# Fitting a helical minibinder to BolA

A binder for this site on BolA, a cell division protein from Anaplasmataceae, faces a mixed chemical surface. Leucine, isoleucine and tyrosine lie among histidines and charged side chains, spread over helix, strand and loop. The problem is to cover the nonpolar parts without leaving polar groups cut off from water and from hydrogen-bond partners.

Target sequence: MTVTQSQLELLIRDAFPEAEITITSLVNDDNHYSIKVISNRFQGKSKLEQHRMIYKILDGLNIHAIQIQTGCK

Starting 94-residue binder: SEAAVAAKRDAIIEKVYEIFDDVEEEVSGSPKLFKEAKAVTKKSRDKMRVQAKKIKKAAKKSKKAVNKEFKKLLKLIVKIFAKLGKIIEKFSNQ

Co-folded model of the target and the binder:
């Protein structure tokens, strides 16, 4: 199932309600996104675990290419 | 296009390699775990190169083939990060 950018933002917001979320469609093809998530939930977590938390949200979606950035508030 | 596919592939892989370097640095205070992380990331870089070549070949065939190979790349990344996560857990429990 192909997700829109708006649906992707909603899914991330559900997992990180207070996050600063930036989603950019890199080539206007609805299948390639750059995702930046800034959240207090990342405090004390390694970059690996921060990325794993986002990859778990994306698991099961029909998304082809994702560039991920993470950070703390 | 083939150039657009290559750009997307390389952007994903570059970020993954940055995470590999971060993991190695984080556990570098334990020589045993550092060697373990290096072994996993070396093997993982090889698997990533194989998958990248499959994406390149798929780009010459069809958009459907490209999408299939990118999904395999995503699944490979999830498996690799799980292995590295276990090494981080070992380091944190020392």
């Amino acid at each position: 199932m192909t997700v829109t950018q708006s649906q992707l933002e909603l899914l991330i917001r559900d997992a990180f309600p207070e996050a600063e979320i930036t989603i950019t469609s890199l080539v206007n093809d609805d299948n390639h996104y750059s995702i930046k998530v800034i959240s207090n939930r990342f405090q004390g977590k390694s970059k690996l675990e921060q990325h794993r938390m986002i990859y778990k949200i994306l698991d099961g979606l029909n998304i082809h290419a994702i560039q991920i950035q993470t950070g703390c508030k | 296009s083939e150039a657009a596919v290559a750009a997307k592939r390389d952007a994903i892989i570059e970020k993954v390699y940055e995470i590999f370097d971060d993991v190695e640095e984080e556990v570098s205070g334990s020589p045993k775990l550092f060697k373990e992380a290096k072994a996993v990331t070396k093997k993982s870089r090889d698997k990533m190169r194989v998958q990248a070549k499959k994406i390149k070949k798929a780009a010459k065939k069809s958009k459907k083939a490209v999408n299939k190979e990118f999904k395999k790349l995503l699944k490979l990344i999830v498996k690799i990060f799980a292995k590295l996560g276990k090494i981080i857990e070992k380091f944190s429990n020392q």

Structures and binding outcomes here all come from computation, with nothing measured at the bench. Each candidate mutates the best binder so far, called the reference, and is compared with it.

## Valine in place of Ile19

With valine in place of Ile19, predicted binding parallels the reference. On binder helix 1, isoleucine lies against the target's Lys47, Leu48 and His51. Valine, one carbon smaller, keeps the latter two, which apparently suffices. The reference retains isoleucine.

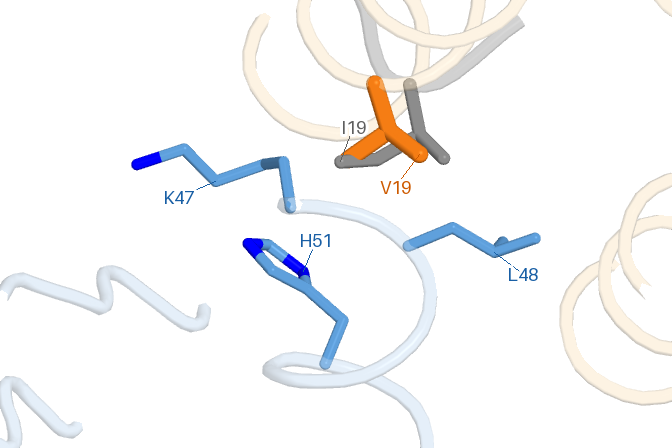
Valine (orange) in place of Ile19 (gray), with target Lys47, Leu48 and His51 in blue. Throughout, dashed lines are the polar contacts of just the one model drawn; the text counts only contacts that most of the models share.

## Valine in place of Ile88

The computed call for valine in place of Ile88 is no change. Both side chains only graze target Leu48 from binder helix 3, so there is probably little packing to lose. A salt bridge appears elsewhere, between binder Lys63 and target Asp29, without evident benefit. The mutation is not kept.

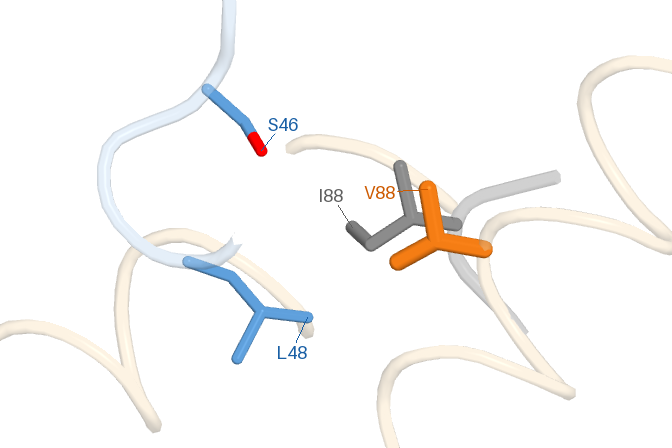
Valine in place of Ile88, beside target Ser46 and Leu48.

## Isoleucine in place of Lys15

With isoleucine in place of Lys15, predicted binding improves. This helix 1 position trades contact with target His51 for contact with Gln67 on a target strand. A compact, uncharged side chain may be cheaper to bury here than lysine. Elsewhere, binder Lys71 gains a hydrogen bond to target Asn62, while binder Ile19 leaves target Lys47. This candidate becomes the reference.

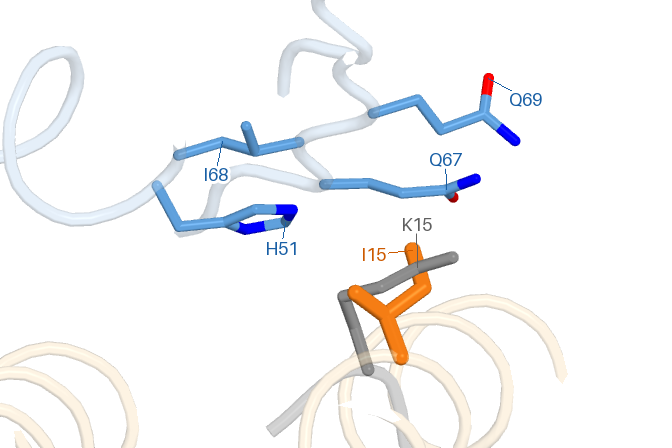
Isoleucine in place of Lys15, with target His51, Gln67, Ile68 and Gln69.

## Arginine in place of Lys8

For arginine in place of Lys8, the prediction is no difference. Lysine on helix 1 already meets the target's Leu26 and His32. Arginine keeps the positive charge and also reaches target Val27, but the wider contact brings no clear advantage, and the reference stands.

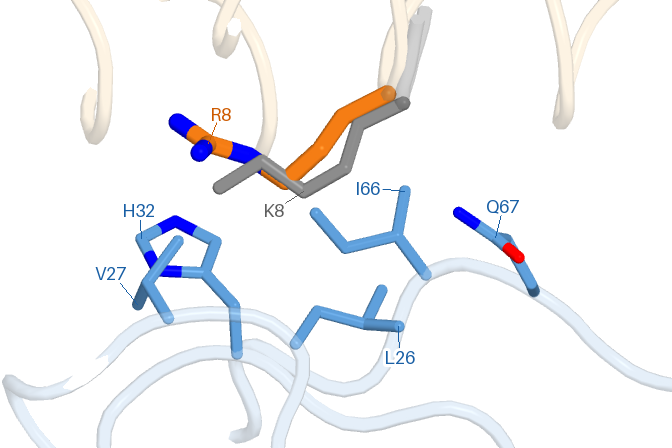
Arginine in place of Lys8, with target Leu26, Val27, His32, Ile66 and Gln67.

## Methionine in place of Val23, leucine in place of Asn67

Modelled binding with methionine in place of Val23 and leucine in place of Asn67 worsens sharply. In the reference, Val23 on helix 1 rests against target Leu48, and Asn67 on helix 3 hydrogen-bonds to target His64. The candidate cannot be placed reliably, so its contacts are unknown. Crowding and the loss of a polar group are both plausible causes, and neither mutation is kept.

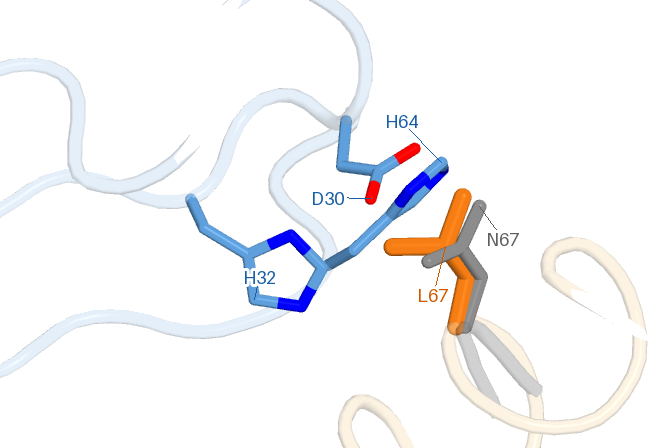
Leucine in place of Asn67, overlaid on the earlier design's pose, with target Asp30, His32 and His64.

## Glutamate in place of Phe81

Carrying glutamate in place of Phe81, the modelled complex appears less stable than the reference. From helix 3, the phenyl ring spans the target's Leu48, His51, Arg52 and Tyr55. Glutamate hydrogen-bonds to His51 and Tyr55 but loses Arg52. The pose also shifts, separating binder Ile12, Ile15 and Val23 from target Ile66, Gln67 and Leu48, respectively. The new bonds seem too little to repay the lost packing, so Phe81 stays.

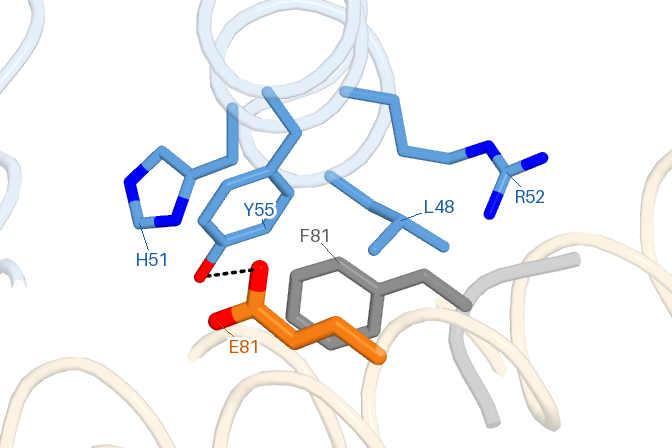
Glutamate in place of Phe81, with target Leu48, His51, Arg52 and Tyr55.

## Leucine in place of Ala11, glutamate in place of Asp22

The candidate with leucine in place of Ala11 and glutamate in place of Asp22 is predicted to underperform the reference by a wide margin. The original helix 1 residues only brush target Gln67 and Lys47, respectively. Both replacements are larger, but without a trustworthy pose there are no contacts to explain the drop or assign blame. The pair is set aside.

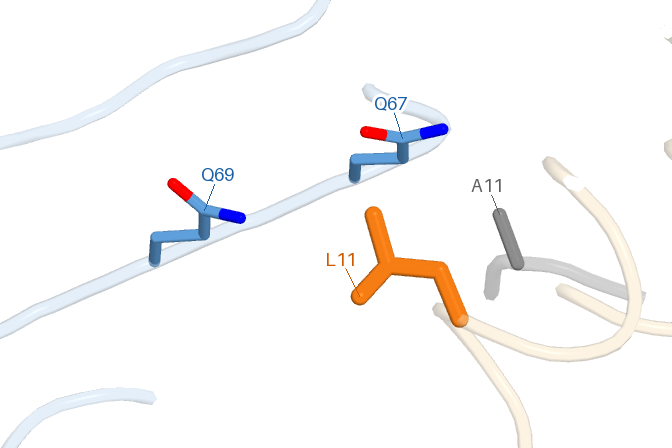
Leucine in place of Ala11, with target Gln67 and Gln69.

## Glutamate in place of Asn67, glutamine in place of Leu74

The predicted binding call for glutamate in place of Asn67 with glutamine in place of Leu74 is no change. On helix 3, Glu67 still touches target His64 but loses the hydrogen bond and sits near the like charge of target Asp29. Gln74 lies against target Tyr55, as leucine does. That hydrogen bond thus seems dispensable, at least in this pairing. The reference is unchanged.

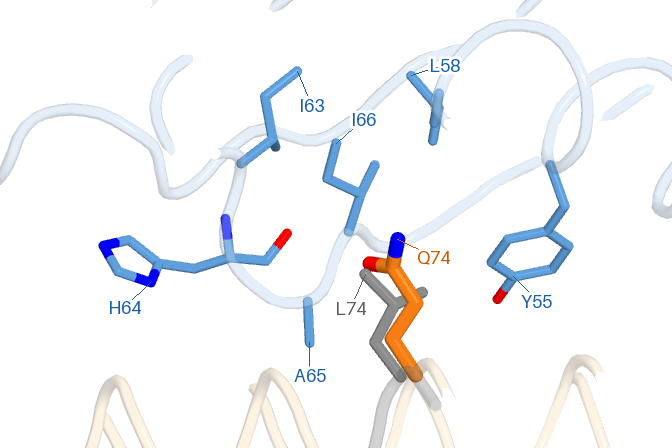
Glutamine in place of Leu74, with target Tyr55, Leu58, Ile63, His64, Ala65 and Ile66.

## Tryptophan in place of Leu84

With tryptophan in place of Leu84, computed binding weakens greatly. Either residue contacts target Leu48 from helix 3. Farther off, binder Asn67 loses its hydrogen bond to target His64, while binder Lys8 and Phe70 gain contacts. These changes hardly explain so large a loss, though the bulky indole may fit poorly where leucine sits. Leu84 stays.

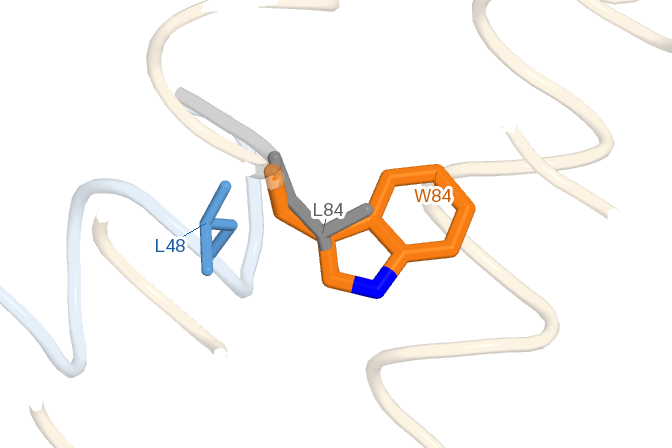
Tryptophan in place of Leu84, beside target Leu48.

## Threonine in place of Glu26

For threonine in place of Glu26, the predicted result is worse binding. Glutamate on helix 1 just skims target Ser46, and threonine makes no consistent target contact. Binder Asn67 meanwhile gains contact with target His32 and loses its hydrogen bond to His64. The local contacts offer no clear cause, so the effect may be indirect. Threonine is not adopted.

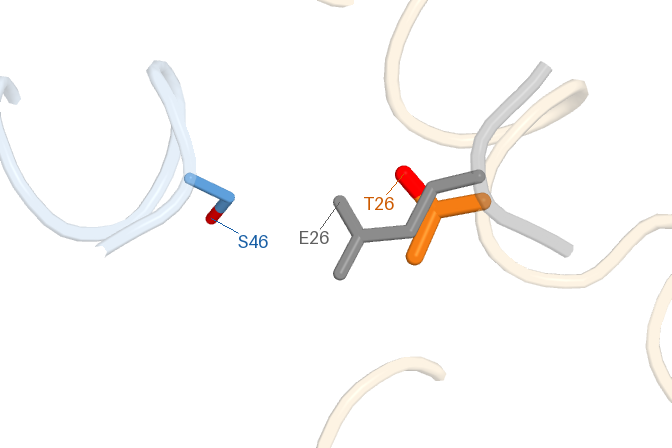
Threonine in place of Glu26, with target Ser46.

## Glutamate in place of Ile88

Modelled binding with glutamate in place of Ile88 improves. Where isoleucine scarcely reaches target Leu48, glutamate settles against it and hydrogen-bonds to Ser46 in the adjoining target loop. Its methylenes can supply packing while its carboxylate accepts the bond. Since valine makes no difference here, the polar tip is a likely source of the gain. Glu88 joins Ile15 in the reference.

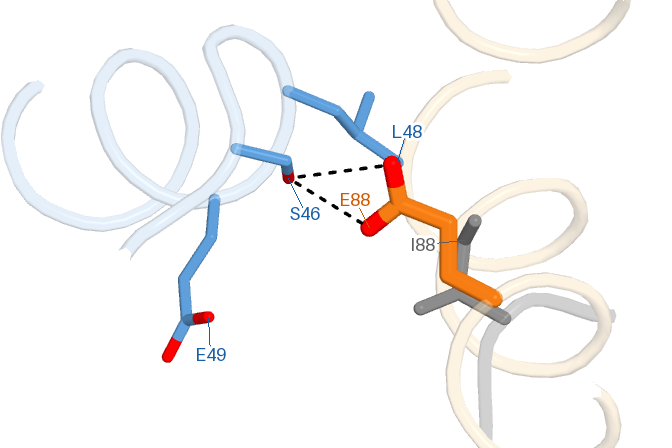
Glutamate in place of Ile88, with target Ser46, Leu48 and Glu49.

## Leucine in place of Asn67

Carrying leucine in place of Asn67 as its only mutation, the predicted complex appears less stable than the reference. Leucine touches target His32 and His64, but its side chain cannot hydrogen-bond. The backbone hydrogen bond between binder Lys71 and target His64 also disappears. Given the earlier tolerance of glutamate, polarity at position 67 may matter more than one particular side-chain bond. Asn67 stays.

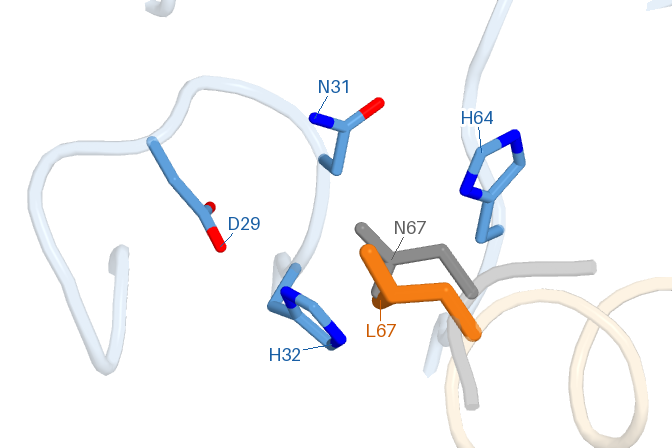
Leucine in place of Asn67, with target Asp29, Asn31, His32 and His64.

## Valine in place of both Ile12 and Asn67

The candidate with valine in place of both Ile12 and Asn67 underperforms the reference in predicted binding. On helix 1, Ile12 covers target strand residues Ala65, Ile66 and Gln67, whereas valine reaches only Ile66. Val67 meets target His32 instead of His64. Binder Lys71 again loses its backbone bond, and binder Leu74 moves from target Tyr55 to His64. Either mutation could be responsible, and neither is kept.

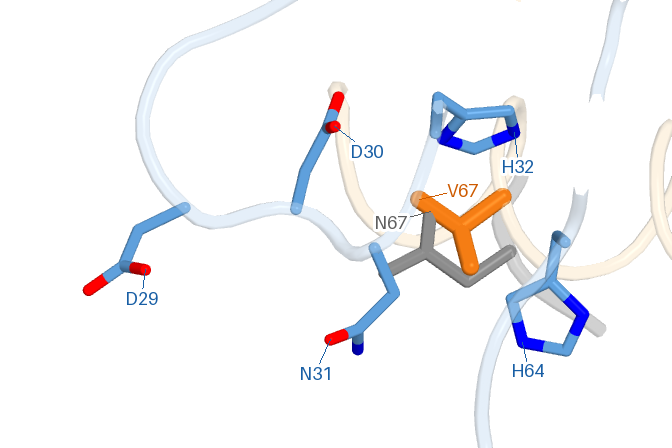
Valine in place of Asn67, with target Asp29, Asp30, Asn31, His32 and His64.

## Arginine in place of Lys8, asparagine in place of Glu26

The computed call for arginine in place of Lys8 with asparagine in place of Glu26 is a gain. Lysine here touches target Val27 and His32, and arginine adds target Leu26 plus a hydrogen bond to His32. Binder Phe70 also reaches that histidine. Asn26, like glutamate, only grazes target Ser46.

It is tempting to credit arginine, but it makes no difference alone on an earlier reference, and Asn26 is never tried separately. The gain belongs to the pair, and both enter the reference.

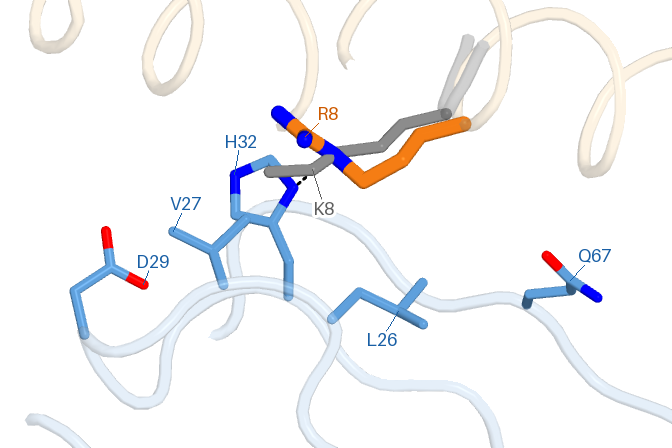
Arginine in place of Lys8, with target Leu26, Val27, Asp29, His32 and Gln67.

## Tryptophan in place of Phe81, leucine in place of Gly85

With tryptophan in place of Phe81 and leucine in place of Gly85, predicted binding weakens severely. Tryptophan retains target Leu48 and Tyr55 but gives up His51 and Arg52. One turn along helix 3, leucine presses on target Leu48 and Arg52, which glycine hardly touches. Two enlarged neighbors may crowd this patch, though their separate effects are unknown. Both are dropped.

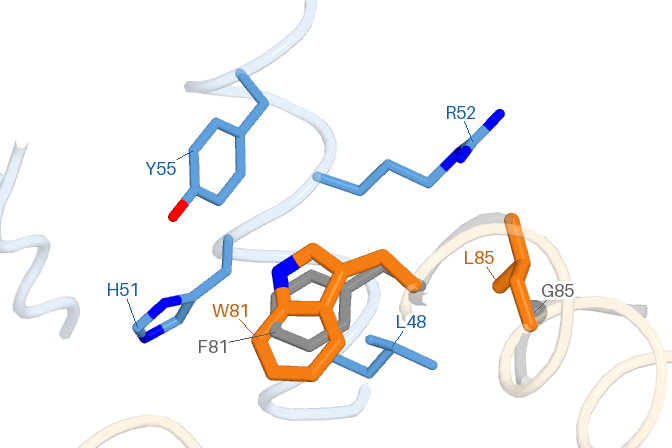
Tryptophan in place of Phe81 and leucine in place of Gly85, with target Leu48, His51, Arg52 and Tyr55.

## Glutamine in place of Leu74

For glutamine in place of Leu74 alone, the prediction is no difference. Both side chains lean on target Tyr55, suggesting that this helix 3 position can accept a polar tip while preserving the contact. The reference keeps leucine.

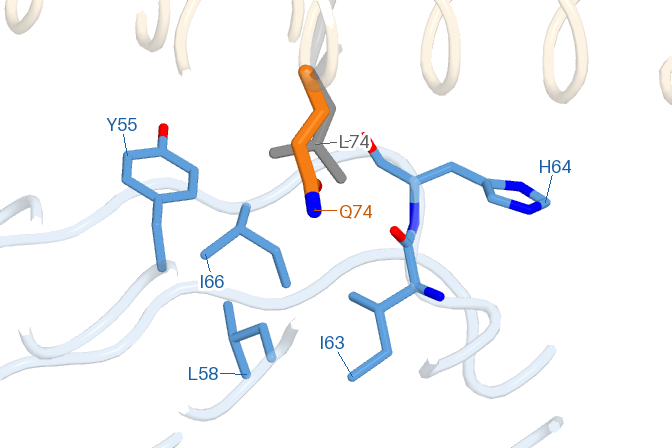
Glutamine in place of Leu74, with target Tyr55, Leu58, Ile63, His64 and Ile66.

## The resulting design and what BolA favors

The best design overall carries arginine in place of Lys8, isoleucine in place of Lys15, asparagine in place of Glu26 and glutamate in place of Ile88. Its predicted binding is far better than that of the starting design, and its interface is modelled with confidence.

Final sequence: SEAAVAARRDAIIEIVYEIFDDVEENVSGSPKLFKEAKAVTKKSRDKMRVQAKKIKKAAKKSKKAVNKEFKKLLKLIVKIFAKLGKIEEKFSNQ

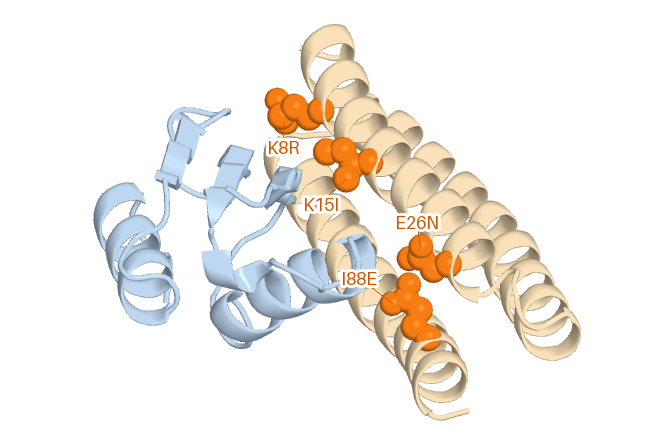
The whole final complex, with the target pale blue, the binder pale orange and side chains that differ from the start as orange spheres.

The predictions favor a nonpolar center of closely fitted side chains. Binder Phe81 spans the target's helical face, with binder Ile19, Val23 and Leu84 around target Leu48, and binder Leu74, Ile77 and Val78 around target Tyr55. Valine is tolerated at position 19 and glutamine at 74. Binder Ile12 and Ile15 cover the target strand, with isoleucine preferred to lysine at 15.

Around that center, the predictions favor polar partners: glutamate at binder position 88 for target Ser46, and a polar residue such as asparagine at 67 near target His64, alongside the backbone bond from binder Lys71. Arginine at 8, facing target His32, is favored in combination with asparagine at 26.

They disfavor glutamate at binder position 81, tryptophan at 84, leucine at 67 and threonine at 26. The paired enlargements at 81 and 85, and at 11 and 22, fare especially poorly. On this surface, an added hydrogen bond seems to help only when the existing packing survives.